The target is the immunity protein Imm1 from Amycolatopsis.

Target sequence: MIEAWYDGNASGATTVTTAADLDRVLDVVAAMDGPTLAELYTDGDPEKSWLEIGLHGERASLRYVGDDAPNGAHSKGGTFPLPEHGEVLYYFMNNPREYPHDAEIPADLARQAAHDFLTSGGQRPSGVNWTEQDGPL

Starting binder: PKKFDEMTPEEKVEAFSKELKQIVDKFASENKEVLKAALGISDKTIGIIKYPLFKAVVEIQTAIKKLLQ

Co-folded model of the target and the binder:
Amino acid sequence: MIEAWYDGNASGATTVTTAADLDRVLDVVAAMDGPTLAELYTDGDPEKSWLEIGLHGERASLRYVGDDAPNGAHSKGGTFPLPEHGEVLYYFMNNPREYPHDAEIPADLARQAAHDFLTSGGQRPSGVNWTEQDGPL
Amino acid sequence: PKKFDEMTPEEKVEAFSKELKQIVDKFASENKEVLKAALGISDKTIGIIKYPLFKAVVEIQTAIKKLLQ
């Protein structure tokens, strides 16, 4: 299961146990105005892993944090033209979060990766190209 | 934008909870590189610290809602 945090959940985390639960969360995030990010925590436990998923129309970005990527790994795109200004921004709790300028992948691919994250019990999704982890602890 | 005095008690509690979550996340995000350098910790460790704070915001929200009943 996942505990999902995003701007549309007013009372606390949303518990995600099924694929339908996950799609409901992702649909809310995708419907928000502008590039918006959700944080998905395996079993509600950041000691295990979490996946960040940012959605903006047909574009998305991912960041995975876990034992094999303690400083995070970002999705690596190749489908979209690189942005003119470098980094891309997604908003979480009304705060900007920066992703690498080449992070954006198709939203459909990112949503499939989120489902794979749920199904695997919090493993890094294999269907996505990842940027190598920056630096040691 | 709705003024605080124009909000229902429930709207006030949700606005307060949202602001606390924003403060917690902003502190973690803006100070991440400095905290990592100063404490020798990873982003994972910062998330381990941040997550209980989000849970605490929910507990505060729940407690305030009980007082409004």

All structures and binding effects here were computed rather than measured, and may be mistaken.

The first candidate gave the binder glutamate in place of Gln22, isoleucine in place of Val24 and threonine in place of Ser42. Gln22, in the first helix, had touched the target's Met93 and Asn95, and Ser42, in the loop, its Pro70; Val24 had no regular partner. Where these mutations were made, predicted affinity climbed, and all were carried forward. Glu22 added contact with the target's Asn94 and Thr42 with Asn71, while the binder's Phe54 reached Met93. The fit may have become snugger, though no single mutation could be credited.

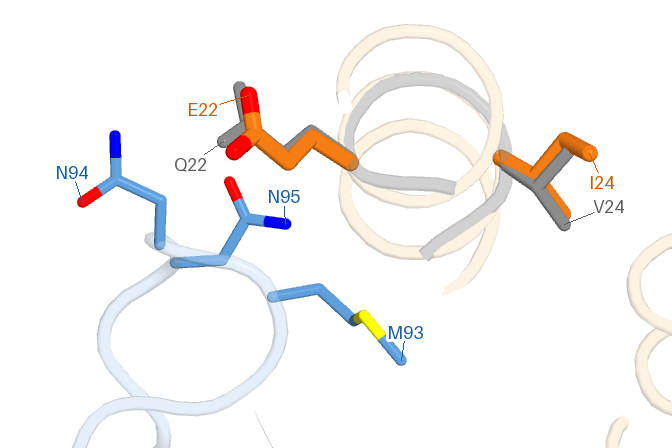
Glutamate at 22 and isoleucine at 24 with the target's Met93, Asn94 and Asn95 (old side chains gray, new ones orange, target residues blue). In every panel, a dashed line is a polar contact in that particular model; some don't hold up in repeat predictions, and the text doesn't count them.

Next came tryptophan in place of Ile48 and phenylalanine in place of Tyr51, both in the second helix. Ile48 had rested on the target's Pro46 and Glu47, and Tyr51 had hydrogen-bonded to its Glu3 and Trp5. The pair was predicted to impair binding severely and was dropped. Both new rings found the old neighbours, but phenylalanine lacks a hydroxyl and lost the hydrogen bonds, a plausible cause alongside tryptophan's bulk.

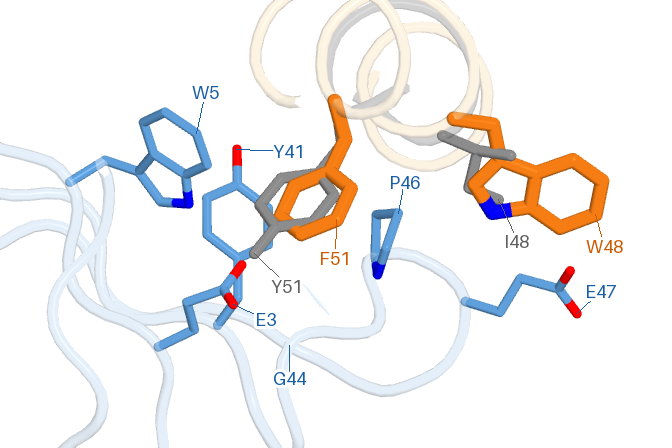
Phenylalanine at 51 and tryptophan at 48 with the target's Glu3, Trp5, Pro46 and Glu47.

The third candidate had glycine in place of Lys44 and arginine in place of Lys55. Lys44 had lain along the target's Val65, Gly66 and Pro70, hydrogen-bonded to the Glu47 backbone and formed a salt bridge with Asp67; Lys55 had paired with Glu3. With these in place, predicted binding fell sharply, and neither was kept. No reliable docking emerged. Glycine removes both charge and reach and can loosen a helix, making it the likelier culprit.

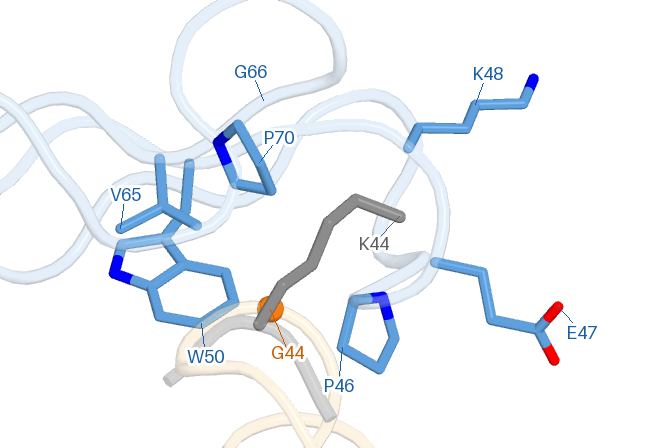
Glycine at 44 with the target's Glu47, Val65, Gly66 and Pro70.

Asparagine in place of Lys26, alanine in place of Glu33 and methionine in place of Val58 followed. The old residues had touched the target's Asn95, Pro136 and Trp5, respectively. Where this set was introduced, modelled affinity dropped steeply, and it was discarded. Asn26 only grazed Asn95, Ala33 lost its partner, and Met58 lay against the target's Ser11 and Gly12, away from Trp5. Several small losses may have added up.

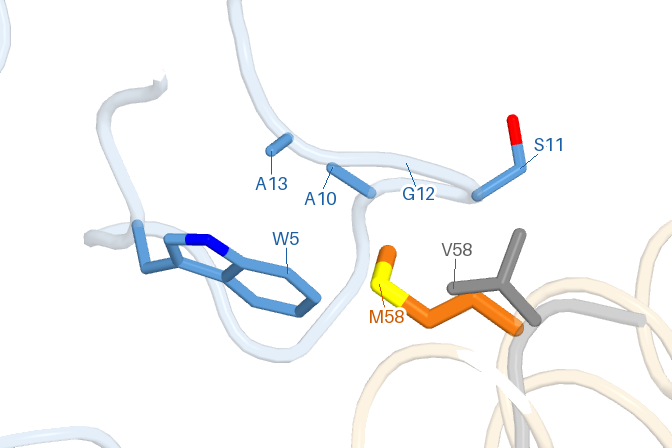
Methionine at 58 with the target's Trp5, Ser11 and Gly12.

The fifth candidate put glycine in place of Lys18, which had no lasting target contact, and histidine in place of Tyr51, which had nestled among the target's Trp5, Tyr41, Gly44 and Pro46 while bonding to Glu3. These mutations were predicted to improve binding and joined the best design so far. His51 gave up Trp5 but kept the Glu3 hydrogen bond and added one to the Gly44 backbone. Taken with the phenylalanine result, this suggested that the site favors a ring able to hydrogen-bond, although Gly18 may have contributed indirectly.

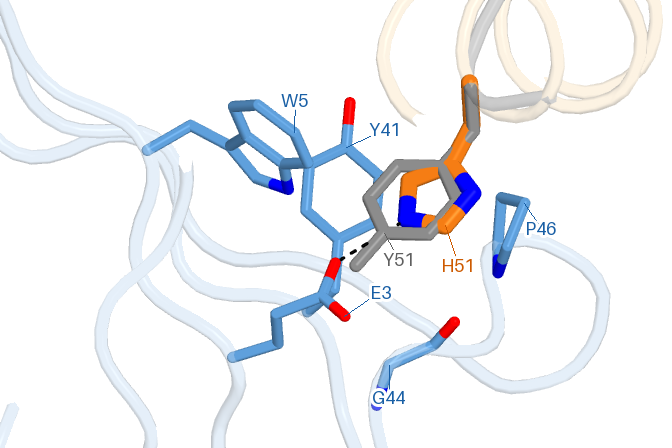
Histidine at 51 with the target's Glu3, Trp5, Tyr41, Gly44 and Pro46.

Then came arginine in place of Lys26, valine in place of Thr42 and glycine in place of Ile48. Lys26 had brushed the target's Asn95, Thr42 had met Pro70 and Asn71, and Ile48 had covered Pro46 and Glu47. With these in place, computed binding fell a long way, and they were set aside. The binder's position became uncertain, perhaps because glycine stripped away a greasy contact and weakened the second helix.

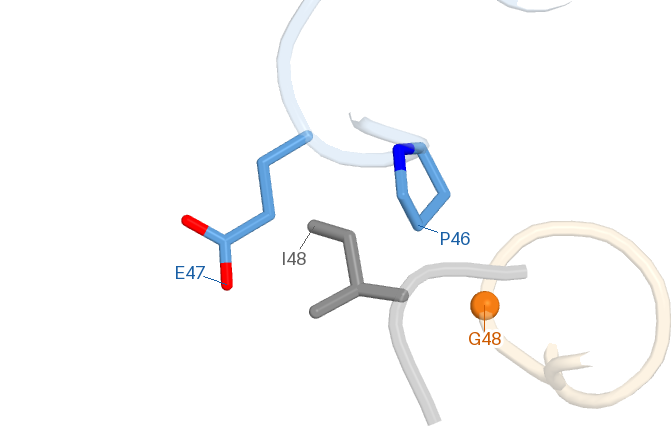
Glycine at 48 with the target's Pro46 and Glu47.

The seventh candidate carried arginine in place of both Lys36 and Lys44, and threonine in place of Lys55. These lysines had bonded to the target's Asn71, Asp67 and Glu3, respectively. Where the three were replaced, predicted affinity slipped, so the lysines stayed. The arginines preserved those bonds, but Arg44 fitted less closely against the target's Glu47 and Gly66. Thr55, short and neutral, lost the Glu3 salt bridge and most of its contact with Trp5, which may explain the decline.

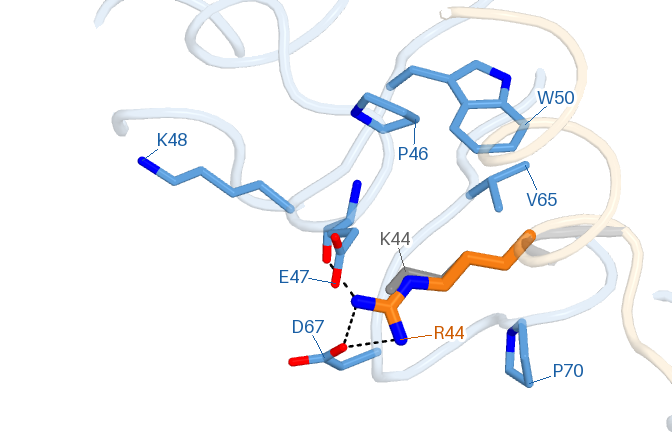
Arginine at 44 with the target's Glu47, Val65, Asp67 and Pro70.

Histidine in place of Ser29 and glycine in place of Pro52 changed two binder residues that had not consistently reached the target. The pair was predicted to improve binding and was adopted. His29 was long enough to hydrogen-bond to the target's Glu98. Gly52 touched nothing steadily, but removing a mid-helix proline, which cannot donate a backbone hydrogen bond, may have relieved strain. Either could account for the gain.

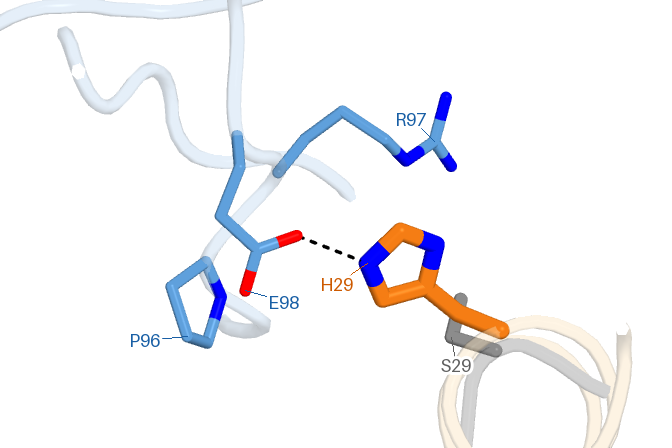
Histidine at 29 with the target's Pro96, Arg97 and Glu98.

The ninth candidate had asparagine in place of Ile41, a loop residue without a regular target partner, and leucine in place of Lys44, the partner of the target's Asp67. With both in place, predicted binding plunged, and they were abandoned. No dependable complex was obtained. Leucine cannot supply lysine's salt bridge, and a polar residue at 41 might also have unsettled the binder's loop.

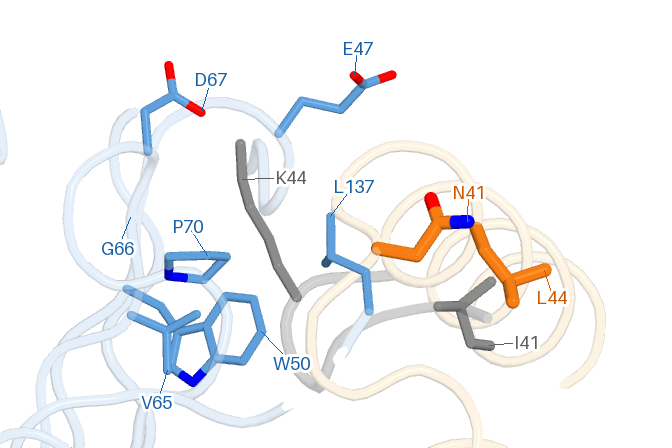
Leucine at 44 and asparagine at 41, laid onto the earlier design's pose, with the target's Glu47, Val65, Asp67 and Pro70.

Next were leucine in place of Ala28 and serine in place of both Thr42 and Val58. Ala28 had made no stable target contact, Thr42 had touched the target's Pro70 and Asn71, and Val58 its Trp5. Where these mutations were made, expected affinity slipped, and none was retained. Leu28 found no partner, Ser42 lost Asn71 and Ser58 only skimmed Trp5, while the binder's Glu22 drew away from Met93 and Asn94. The small serines probably covered too little surface.

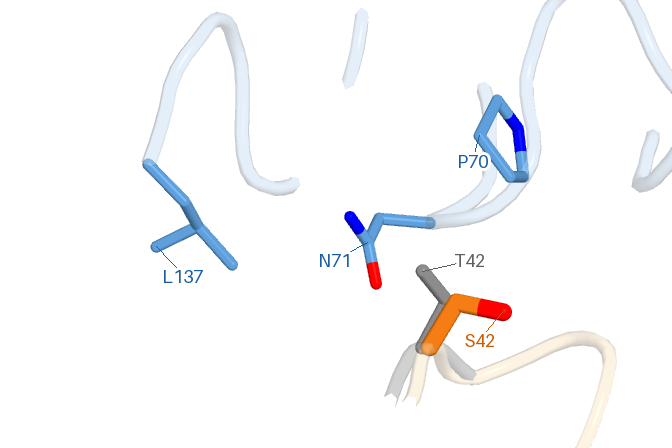
Serine at 42 with the target's Pro70 and Asn71.

The eleventh candidate put tyrosine in place of both Thr42 and Asp43. Thr42 had sat against the target's Pro70 and Asn71; Asp43 had made backbone hydrogen bonds to both and a salt bridge with Arg63. The tyrosines were expected to impair binding greatly and were rejected. The binder had no well-defined placement, plausibly because the salt bridge was gone and bulky rings crowded the start of the second helix.

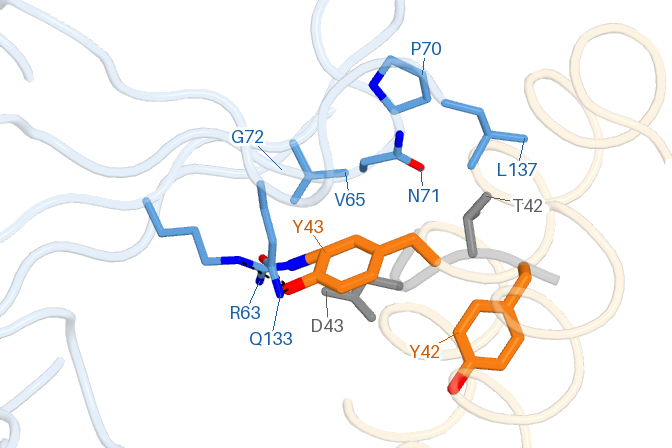
Tyrosines at 42 and 43 with the target's Arg63, Pro70 and Asn71.

Leucine in place of Lys36, alanine in place of Gly40 and asparagine in place of Gln61 came next. Lys36 had hydrogen-bonded to the target's Asn71 and Gln61 to its Ala10 backbone, while Gly40 had no steady partner. With these in place, modelled binding fell heavily, and the set was dropped. Leu36 touched the target's Pro136 instead, and the shorter Asn61 only grazed Ser11. Losing both hydrogen bonds likely hurt, and alanine may have strained the loop.

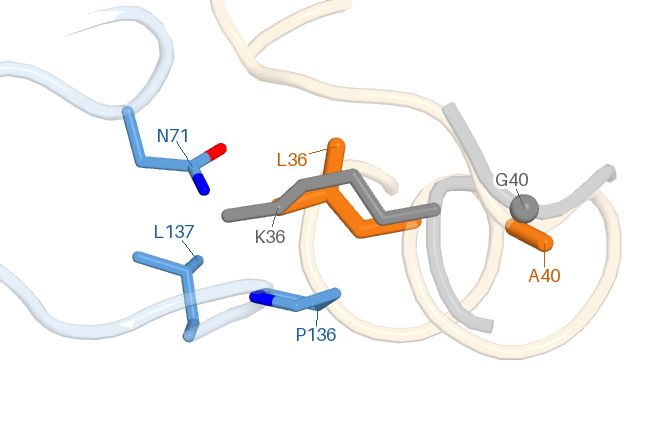
Leucine at 36 and alanine at 40 with the target's Asn71, Pro136 and Leu137.

The thirteenth candidate had leucine in place of Thr42, valine in place of Lys44 and methionine in place of Phe54. Thr42 had touched the target's Pro70 and Asn71, Lys44 had paired with Asp67, and Phe54 had spanned Trp5, Phe92 and Met93. Where these were substituted, predicted affinity declined, and the best design so far stood. Leu42 kept only Pro70 and Met54 only Trp5. Val44 reached the target's Trp50 but lost the salt bridge, so the new nonpolar contact apparently could not offset the losses.

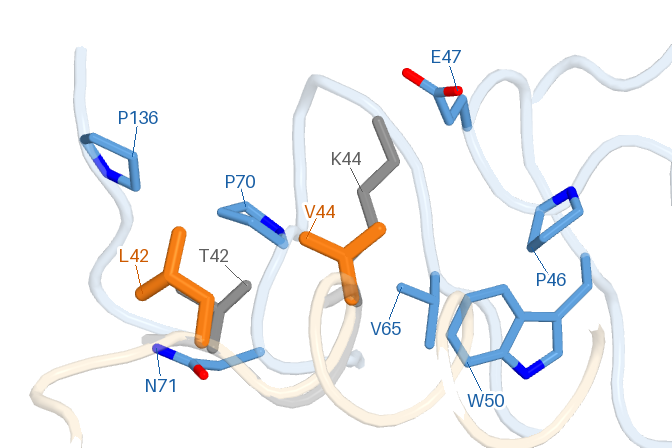
Valine at 44 and leucine at 42 with the target's Trp50, Val65, Pro70 and Asn71.

Then came leucine in place of Lys21, which had leaned on the target's Trp5 and Met93, and aspartate in place of Lys44, which had bonded to its Glu47 and Asp67. The pair was predicted to weaken binding drastically and was not kept. No trustworthy arrangement was found. Aspartate would bring negative charge to an already acidic patch, making repulsion a likely factor.

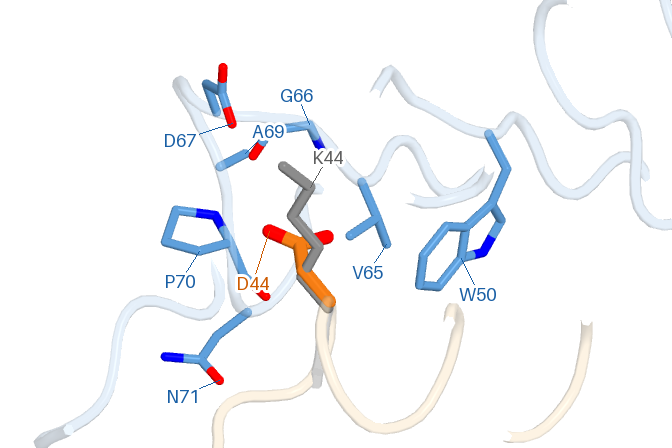
Aspartate at 44, laid onto the earlier design's pose, with the target's Val65, Asp67 and Pro70.

The fifteenth candidate carried glutamate in place of Phe54 and leucine in place of Gln61. Phe54 had filled the space by the target's Trp5, Phe92 and Met93, and Gln61 had bonded to its Ala10 backbone. With both in place, predicted binding fell steeply, and they were discarded. Glu54 held on to Trp5 alone and sat near the target's like-charged Glu39, while Leu61 lost contact. An acid seemed poorly suited to this greasy spot beside another acid.

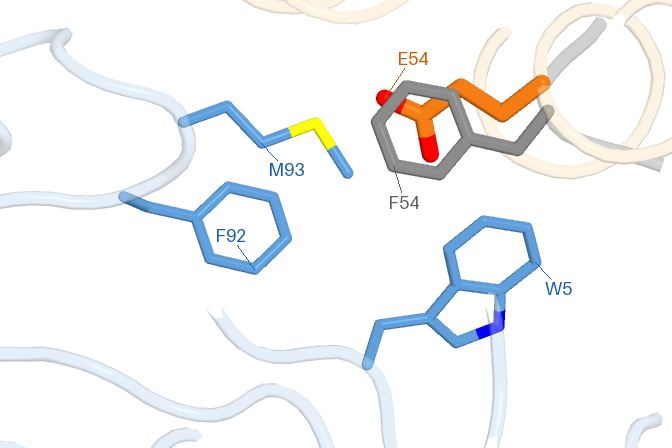
Glutamate at 54 with the target's Trp5, Phe92 and Met93.

Tyrosine in place of Thr42 was then paired with valine in place of Gly47. Thr42 had met the target's Pro70 and Asn71, and Gly47 had just brushed Pro46 and Trp50. Where these mutations were made, computed affinity slipped, and neither went forward. Val47 settled against the target's Tyr41 and Trp50, but Tyr42 found no partner, and the binder's His29 lost Glu98, perhaps through a shift in the fit. Since the binder still docked, replacing Asp43 had probably been the more damaging of the earlier tyrosine mutations.

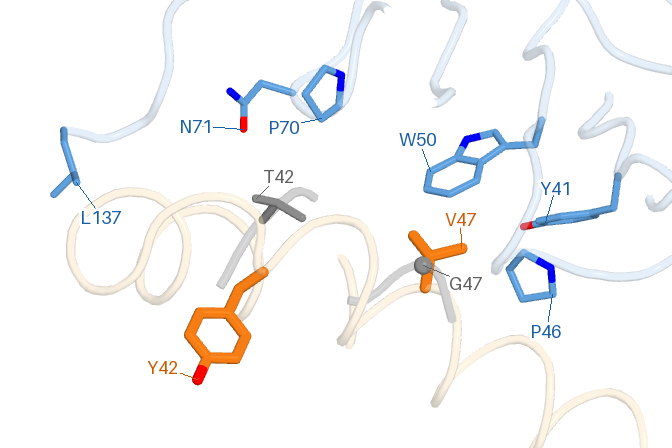
Tyrosine at 42 and valine at 47 with the target's Tyr41, Trp50, Pro70 and Asn71.

The seventeenth candidate put glycine in place of Lys26, which had touched the target's Asn95, and lysine in place of Phe54, the neighbour of its Trp5, Phe92 and Met93. These were predicted to impair binding and were left behind. Lys54 gained a salt bridge with the target's Glu39 but lost Phe92, and Gly26 scarcely reached Asn95. The new charge pair seemingly could not repay the lost ring contact and a more flexible first helix.

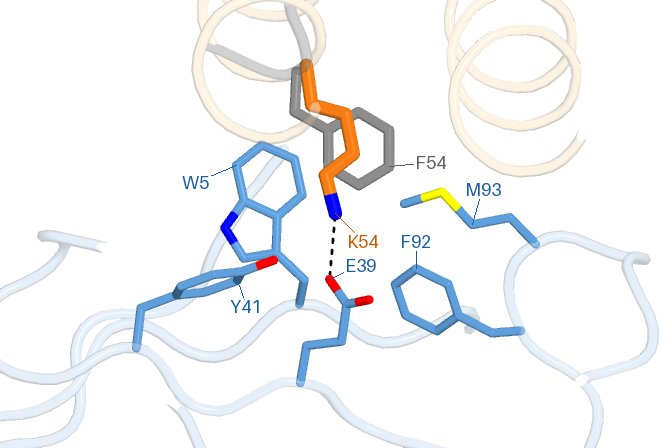
Lysine at 54 with the target's Trp5, Glu39, Phe92 and Met93.

Alanine in place of Lys36 and leucine in place of Phe54 altered the partners of the target's Asn71 and of its Trp5, Phe92 and Met93, respectively. With these in place, predicted binding fell, and they were not adopted. Ala36 traded its hydrogen bond for contact with the target's Pro136. Leu54 kept Trp5 and Met93 but, like every replacement tried there, missed Phe92, suggesting that oiliness without the ring's size and shape was insufficient.

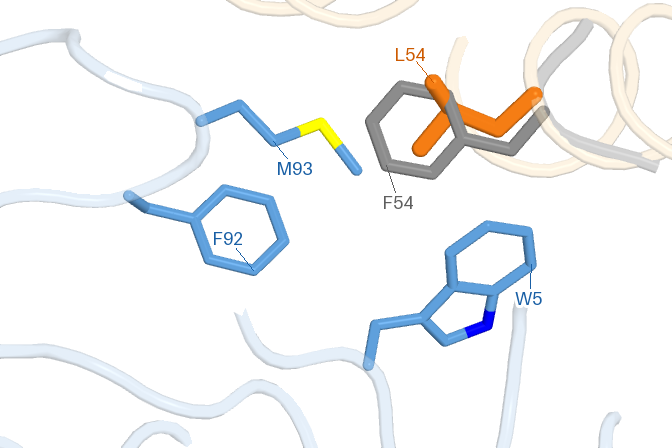
Leucine at 54 with the target's Trp5, Phe92 and Met93.

The best design overall was the eighth candidate, predicted to bind far better than the start. It carried Gly18, Glu22, Ile24, His29, Thr42, His51 and Gly52.

Final binder: PKKFDEMTPEEKVEAFSGELKEIIDKFAHENKEVLKAALGITDKTIGIIKHGLFKAVVEIQTAIKKLLQ

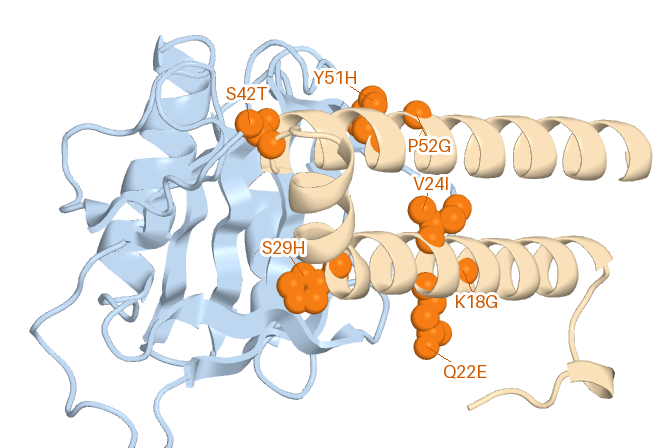
The final complex, with the target pale blue, the binder pale orange and side chains that differ from the start as orange spheres.

Because mutations always came in groups, preferences at single positions remain inferences. The predictions favor a binder with an aromatic Phe54 spanning the target's Trp5, Phe92 and Met93, and with Val58 and Lys55 beside Trp5. They favor matched charges: the binder's Asp43 against the target's Arg63, Lys44 against Asp67 and Lys55 against Glu3. The binder's Asp25 and Lys50 also paired with the target's Arg97 and Glu39, but were never varied.

Position 51 appears to want a hydrogen-bonding ring such as histidine, position 42 a compact threonine and position 48 a medium-sized hydrophobic side chain. Around the edges, the predictions favor polar residues long enough to reach the target: the binder's Glu22 to Asn94, His29 to Glu98, Lys36 to Asn71 and Gln61 to the Ala10 backbone. They argue against neutral or acidic residues at 44, tyrosines at 42 and 43, glycine or tryptophan at 48, and giving up the ring at 54, even for a new salt bridge.